# Binder replacements against a gammaproteobacterial transcription elongation factor

The target is a transcription elongation factor from Gammaproteobacteria.

Target sequence: MPADFNKAQLHDLILNALQGLVDNAQAAVDRAYEAATHEENIAENKYDTLGLEASYLTQGQSRRLAQCESDLAAFKALTPRPFSANDPITIGALVQVIDDKNREQAFFLGPSAGGVKVRFQECDVVMITPEAPLGKALLNGAVGDEIAVPISGRVARYEITHIN

Starting binder: SNIDLEQFNFQGNKEELKELIKRYKAEGRMDELVEAYIAQEYGIIDVDEEDMEKFKKELLSLL

Modelled complex:
């Protein structure tokens, strides 16, 4: 990871990925709506049973869309800021770790959308939330800290190498 | 596609998680789901067989 990191550029990449999820969820709503209206156009009565069932399916897709919109809104509310090596890790931090096999990973500690991945400057950055076990372990950490994440009767160990 | 799995929020809506589990189980792709879950929640890249089976059972138990 380059030390000269443009946090605003990373923030825009994250917003673009989240917008993509909104667009996909919107397309699913549109397809469900088109199916519902096509069935109504075939039937003599708009309010028959098939129309009601299609309406319930459209509501399910709308709930997914609302979740994707909420995730995007949460990240839009973040103001990108730099963190220094001595700042405690909080929401908005880009954190790099190394595991006990010397493999490097980069995480963005965000308010939601855990698992979202963006490609930034030839590096993969994965969103993680403070509610996830790794996110909880990273909170309030600093460069040089060794963190231990309990998993299934063993412990995964990481060292925090960079915070930006 | 892998886009949905890579960007799925395991800490979010439980009904969406159940539907994802049902889909991956039906498609015989539970190992992919378990690997994504562990990577996102724990940061672990290579999952041993014992963890794989334990978390597979854990996810299936949500159905």
């Amino acid at each position: 990871m380059p030390a000269d990191f443009n946090k605003a550029q990373l923030h825009d990449l994250i917003l673009n990925a989240l917008q993509g999820l909104v667009d996909n969820a919107q397309a699913a709503v549109d397809r469900a709506y088109e199916a519902a209206t096509h069935e109504e156009n075939i039937a003599e009565n708009k309010y028959d049973t098939l129309g009601l069932e299609a309406s319930y399916l459209t509501q399910g897709q709308s709930r997914r869309l609302a979740q994707c919109e909420s995730d995007l809104a949460a990240f839009k509310a973040l103001t990108p800021r730099p963190f220094s090596a001595n700042d405690p890790i909080t929401i908005g931090a880009l954190v790099q770790v190394i595991d006990d096999k010397n493999r490097e990973q980069a995480f963005f500690l965000g308010p939601s959308a855990g698992g979202v991945k963006v490609r930034f400057q030839e590096c993969d950055v994965v969103m993680i939330t403070p509610e996830a076990p790794l996110g909880k372990a990273l909170l309030n950490g600093a460069v040089g800290d060794e963190i231990a994440v309990p998993i299934s009767g063993r412990v995964a160990r990481y060292e925090i190498t960079h915070i930006n | 596609s892998n886009i949905d799995l890579e960007q799925f929020n395991f800490q979010g809506n439980k009904e969406e998680l159940k539907e994802l589990i049902k889909r991956y189980k039906a498609e015989g792709r539970m190992d992919e789901l378990v690997e994504a879950y562990i990577a996102q929640e724990y940061g672990i890249i290579d999952v041993d067989e014992e963890d794989m089976e334990k978390f597979k059972k854990e996810l299936l138990s949500l159905l």

All structures and binding outcomes here are computed predictions, not experimental measurements.

## 1. E6D/I44M/D46S

With E6D/I44M/D46S, predicted binding goes down. In the starting binder's loops, Glu6 grazes the target, Ile44 rests against target Ile151 and Ala156, and Asp46 forms salt bridges with target Lys101 and Arg103. Serine cannot keep that charge pairing, but the candidate has no reliable pose and no single replacement can be blamed.

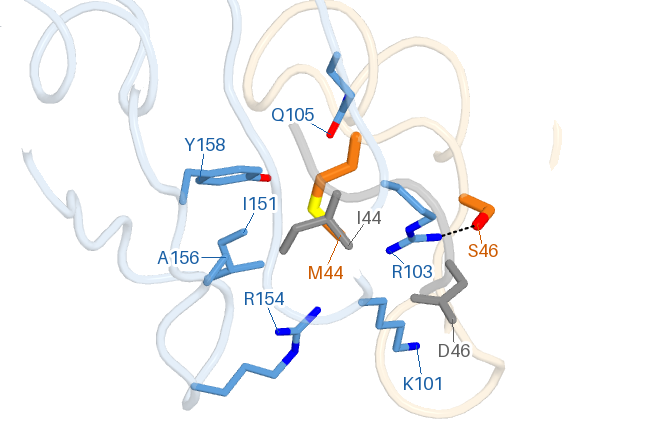
I44M/D46S near target Lys101, Arg103, Ile151 and Ala156, with old side chains gray, new ones orange and target residues blue. Only one of the repeated predictions is pictured each time, with dashes for its possible hydrogen bonds; the text follows the consensus of the predictions, so the two can differ.

## 2. I44Q

Computationally, the I44Q candidate binds comparably to the starting design, which is kept. This loop residue trades nonpolar contact with target Ile151 and Ala156 for a backbone hydrogen bond to Gln105. Binder Ile45 takes over at target Ile151, which may compensate.

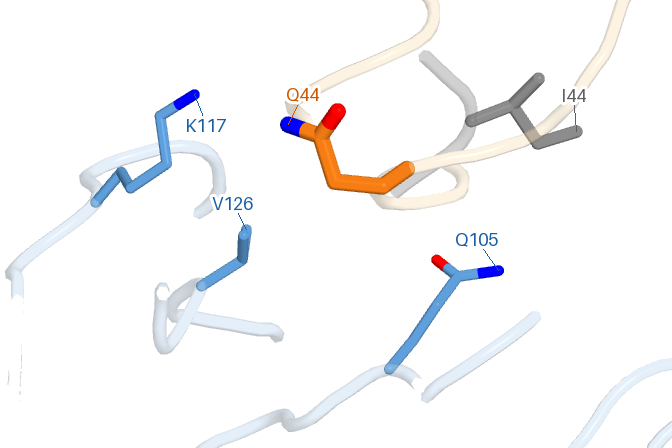
I44Q near target Gln105, Lys117 and Val126, with the old binder superimposed on the new pose.

## 3. E41Q/K54N

The predicted effect of E41Q/K54N is improved target engagement, and this candidate becomes the working design. In binder helix 2, Gln41 retains the contact with target Pro133 and the backbone hydrogen bond with Leu134, and also reaches Ala132. In helix 3, Asn54 hydrogen-bonds to target Ser152, where lysine only packed. Neutral amides may suit these uncharged patches, though neither replacement is tested alone.

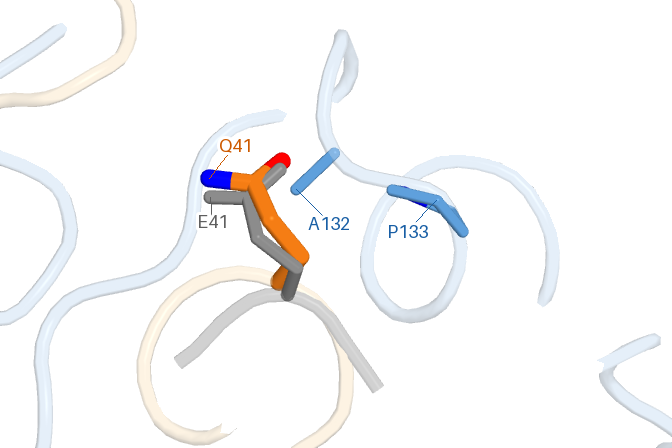
E41Q beside target Ala132 and Pro133.

## 4. Q7R/G43I

Q7R/G43I is predicted to perform worse than the working design. Before the change, binder Gln7 lies against target Leu21 and Val116 and hydrogen-bonds to the Lys117 backbone, while loop residue Gly43 skims target Gln105, Phe107 and Leu134. A branched side chain may fit poorly in place of glycine, but the candidate cannot be placed reliably enough to tell.

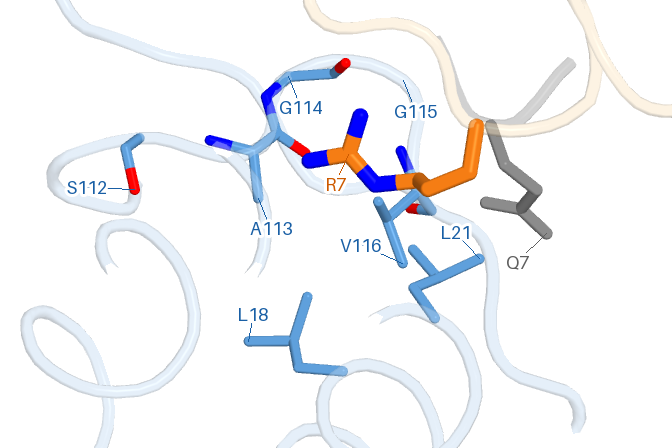
Q7R superimposed on the earlier pose, near target Leu21, Ala113 and Val116.

## 5. F55V

F55V leaves the modelled association essentially unaltered and is not adopted. Phe55 in binder helix 3 contacts target Ile151, whereas the smaller valine finds no lasting partner. The aromatic ring appears dispensable.

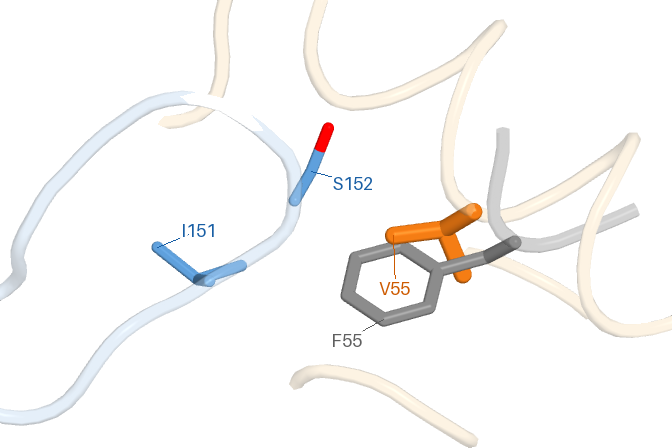
F55V near target Ile151 and Ser152.

## 6. Q7N

The Q7N candidate is predicted to be about as good a binder as the working design, which stays. The shorter amide keeps target Leu21 and exchanges Val116 and Lys117 for Ala113 and a hydrogen bond to Asp71. Binder Asn9 loses those same two partners, possibly cancelling the gain.

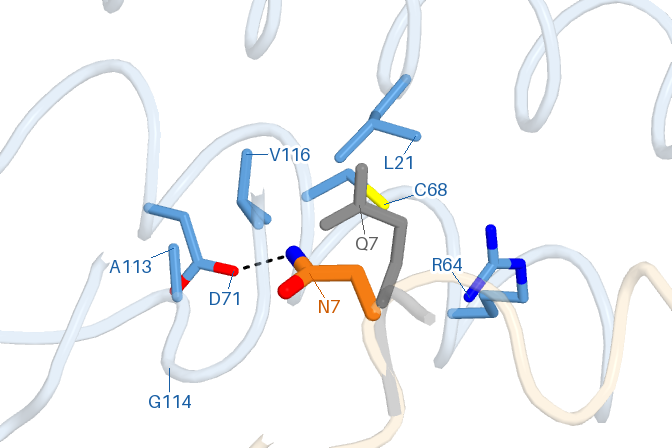
Q7N near target Leu21, Asp71 and Ala113, with the old binder superimposed on the new pose.

## 7. Q7F/Q11N/E16D

With Q7F/Q11N/E16D, predicted binding stays about level, and nothing is carried forward. Binder Phe7 keeps target Leu21 but loses the hydrogen bond to Lys117. Loop residue Asn11 settles against target Glu131, while shortening Glu16 in helix 1 removes a salt bridge to target Arg64. Gains and losses may offset each other.

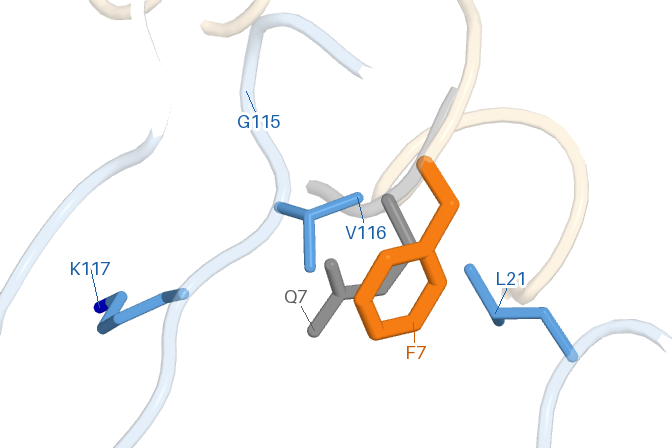
Q7F near target Leu21, Val116 and Lys117.

## 8. Q11N/A39L

Computationally, the Q11N/A39L candidate binds much like the working design and is set aside. Binder Asn11 again meets target Glu131, and Leu39 in helix 2 reaches target Gly115 and Val126, where alanine has no stable contact. Binder Asn9 and Asn13 lose hydrogen bonds, perhaps balancing the added packing.

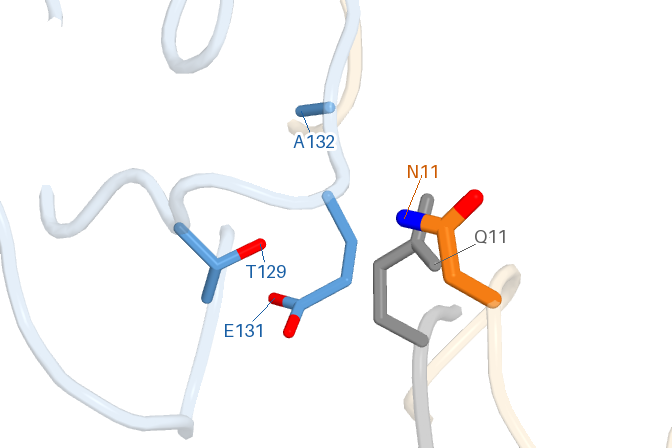
Q11N near target Thr129, Glu131 and Ala132.

## 9. Y42S

The predicted effect of Y42S is sharply reduced engagement. Tyr42 in binder helix 2 nestles against target Pro133, Val149 and Ile151, and its backbone hydrogen-bonds to Tyr158. The serine candidate yields no dependable pose, probably because a small polar group cannot cover this hydrophobic patch.

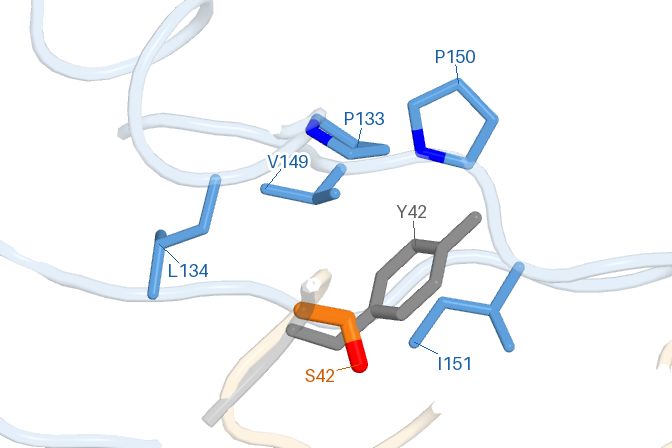
Y42S superimposed on the earlier pose, near target Pro133, Val149 and Ile151.

## 10. Q7N/A39L/F55L

Q7N/A39L/F55L is predicted to perform far better and becomes the working design. Binder Asn7 keeps target Leu21 and hydrogen-bonds to Arg64 and Asp71 instead of Lys117. Leu39 adds packing against target Gly115 and Val126, and Leu55 preserves the contact with target Ile151.

The pose shifts, bringing binder Ile3, Glu6 and Ile38 to target Arg64, Leu21 and Ile151, respectively. Q7N and A39L each appeared earlier in candidates that gained nothing, so the benefit may depend on the combination. F55L is not tested alone.

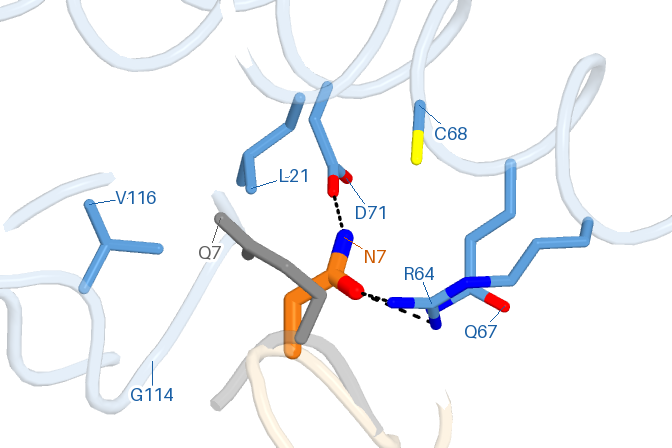
Q7N near target Leu21, Arg64 and Asp71, with the old binder superimposed on the new pose.

## 11. N7Q/I38N/L39K

N7Q/I38N/L39K greatly weakens the modelled association. Binder Gln7 gives up the hydrogen bonds to target Arg64 and Asp71 for one to the Leu21 backbone. In helix 2, Asn38 loses target Ile151, and Lys39 keeps target Gly115 but loses Val126. Polar groups plausibly suit these nonpolar partners poorly, although the three effects cannot be separated.

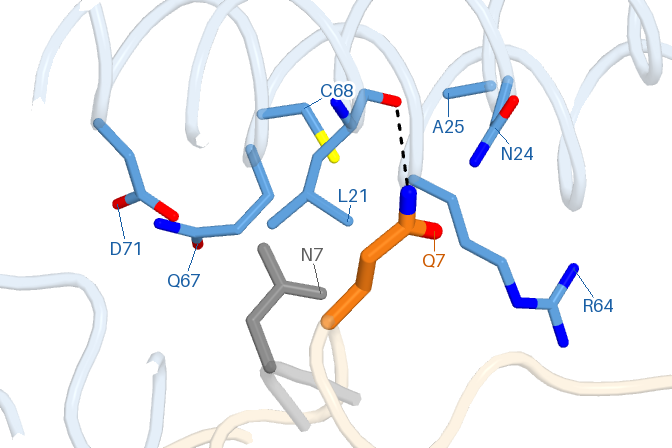
N7Q near target Leu21, Arg64, Cys68 and Asp71.

## 12. Q11N

The Q11N candidate is predicted to be the stronger binder and becomes the working design. Binder Gln11 only brushes target Glu131, Ala132 and Pro133, whereas the shorter asparagine sits against Glu131. Binder Ile45 also gains target Val126. Earlier candidates containing Q11N showed no net gain, so its value seems to depend on the surrounding sequence or pose.

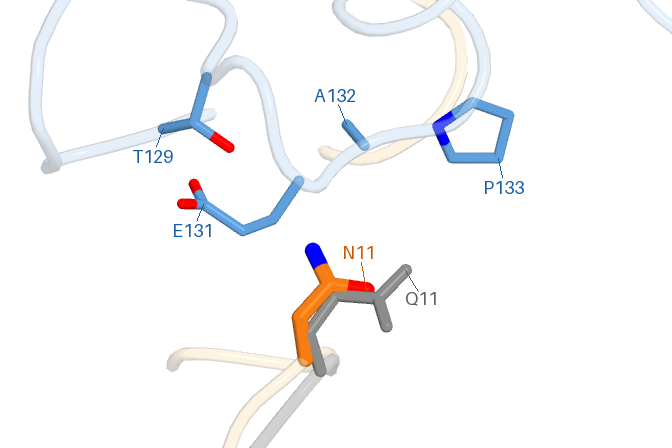
Q11N near target Glu131, Ala132 and Pro133.

## 13. N7Q/N11E

With N7Q/N11E, predicted binding falls steeply. The pose shifts, and binder Gln7 again bonds to the backbone of target Leu21 instead of to Asp71. Binder Glu11 hydrogen-bonds to target Thr129 and Ala132 but brings a negative charge close to Glu131. Repulsion, the longer amide at position 7, or both could be responsible.

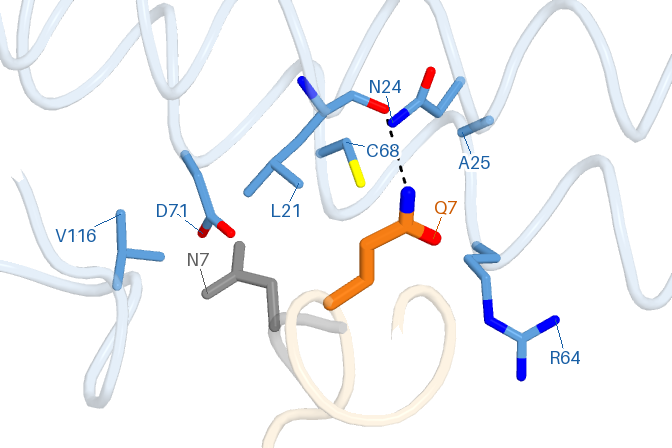
N7Q near target Leu21, Arg64, Cys68 and Asp71.

## 14. L59F

Computationally, the L59F candidate binds much less favorably than the working design. Neither side chain at this helix 3 position holds a target contact, so direct interactions do not explain the result. Binder Asn11, Ile38 and Ile45 lose packing, which may reflect an indirect disturbance by the larger ring.

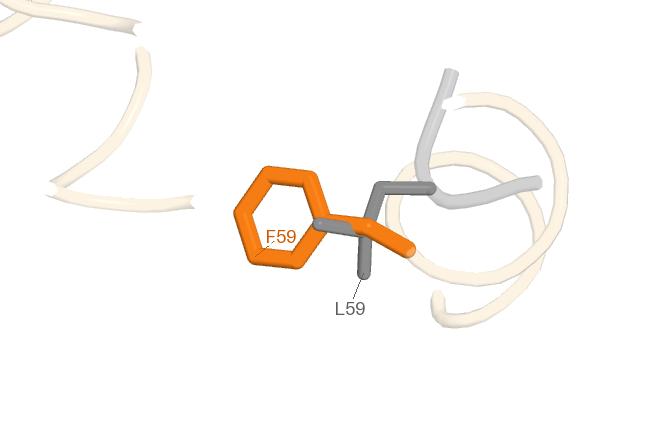
L59F, with no target residue near enough to show.

## 15. N7D

The predicted effect of N7D is greatly reduced engagement. Binder Asn7 touches target Leu21 and Ala113 and hydrogen-bonds to Asp71, and aspartate maintains none of these contacts. It is similar in size but lacks the amide donor, and its charge is probably repelled by target Asp71.

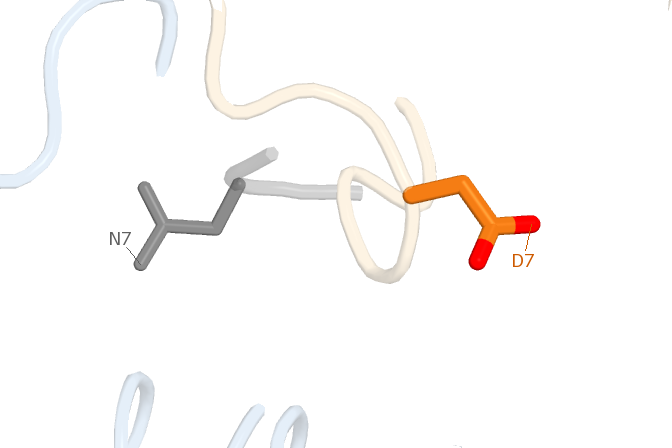
N7D with the old binder superimposed on the new pose and no target residue near enough to show.

## 16. N54A/L55T

N54A/L55T is predicted to perform on par with the working design, which is retained. Binder Ala54 still touches target Ser152 but loses the hydrogen bond, and Thr55 leaves target Ile151. New links from binder Asp48 to target Lys101 and from binder Glu58 to target Ser152 may compensate.

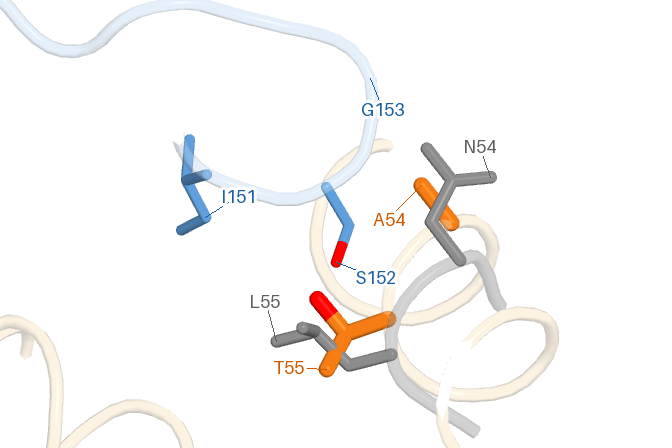
N54A/L55T near target Ile151, Ser152 and Gly153.

## 17. Q40R

The Q40R candidate is expected to bind about equally well and is not adopted. Arg40 in binder helix 2 stays against target Gly114 but drops glutamine's hydrogen bond to that backbone. Binder Asn7 also loses its bond to target Asp71, while a new salt bridge from binder Asp4 to target Arg64 may offset the losses.

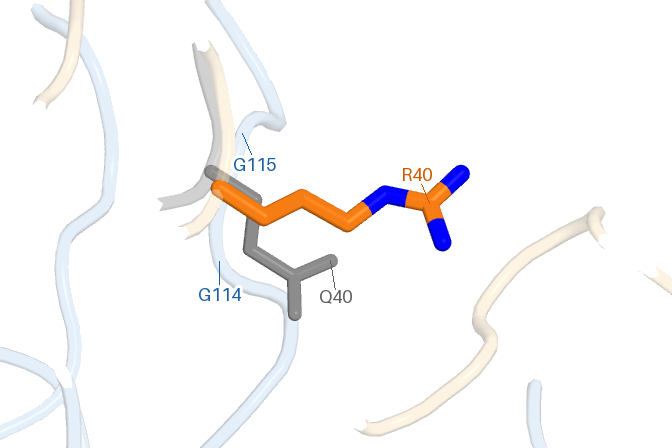
Q40R beside target Gly114 and Gly115.

## Final design and target preferences

The best design carries Q7N/Q11N/A39L/E41Q/K54N/F55L. Its interface is modelled with confidence, and it is predicted to bind far better than the starting binder.

Final sequence: SNIDLENFNFNGNKEELKELIKRYKAEGRMDELVEAYILQQYGIIDVDEEDMENLKKELLSLL

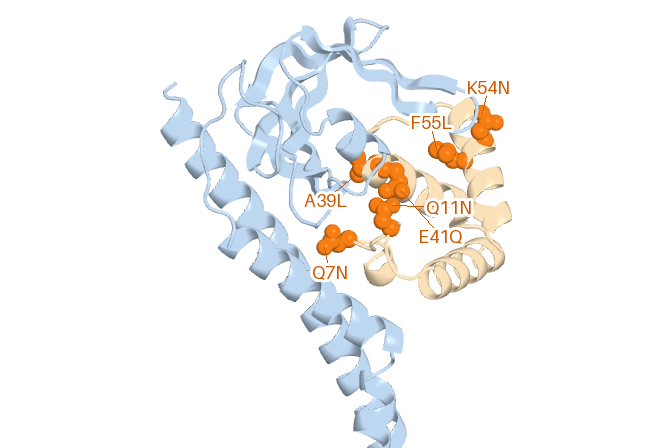
The final complex, with the target pale blue, the binder pale orange and side chains that differ from the start as orange spheres.

The predictions favor a nonpolar core on binder helix 2. Tyr42 covers target Pro133, Val149 and Ile151 and has the clearest support. Ile38 against target Ile151 and Leu39 against target Gly115 and Val126 are supported only by combined replacements.

Around this core, the predictions favor neutral amides: Asn7 beside target Leu21 and Asp71, Asn11 beside target Glu131 and, less certainly, Gln41 beside target Pro133. Binder positions 40, 44, 54 and 55 appear more tolerant.

The predictions disfavor a small polar residue at binder position 42, aspartate at 7 and phenylalanine at 59, even though 59 makes no stable target contact. On evidence from combined replacements, they also argue against polar residues at 38 and 39, a negative charge at 11, and a return to glutamine at 7 once the pose has shifted.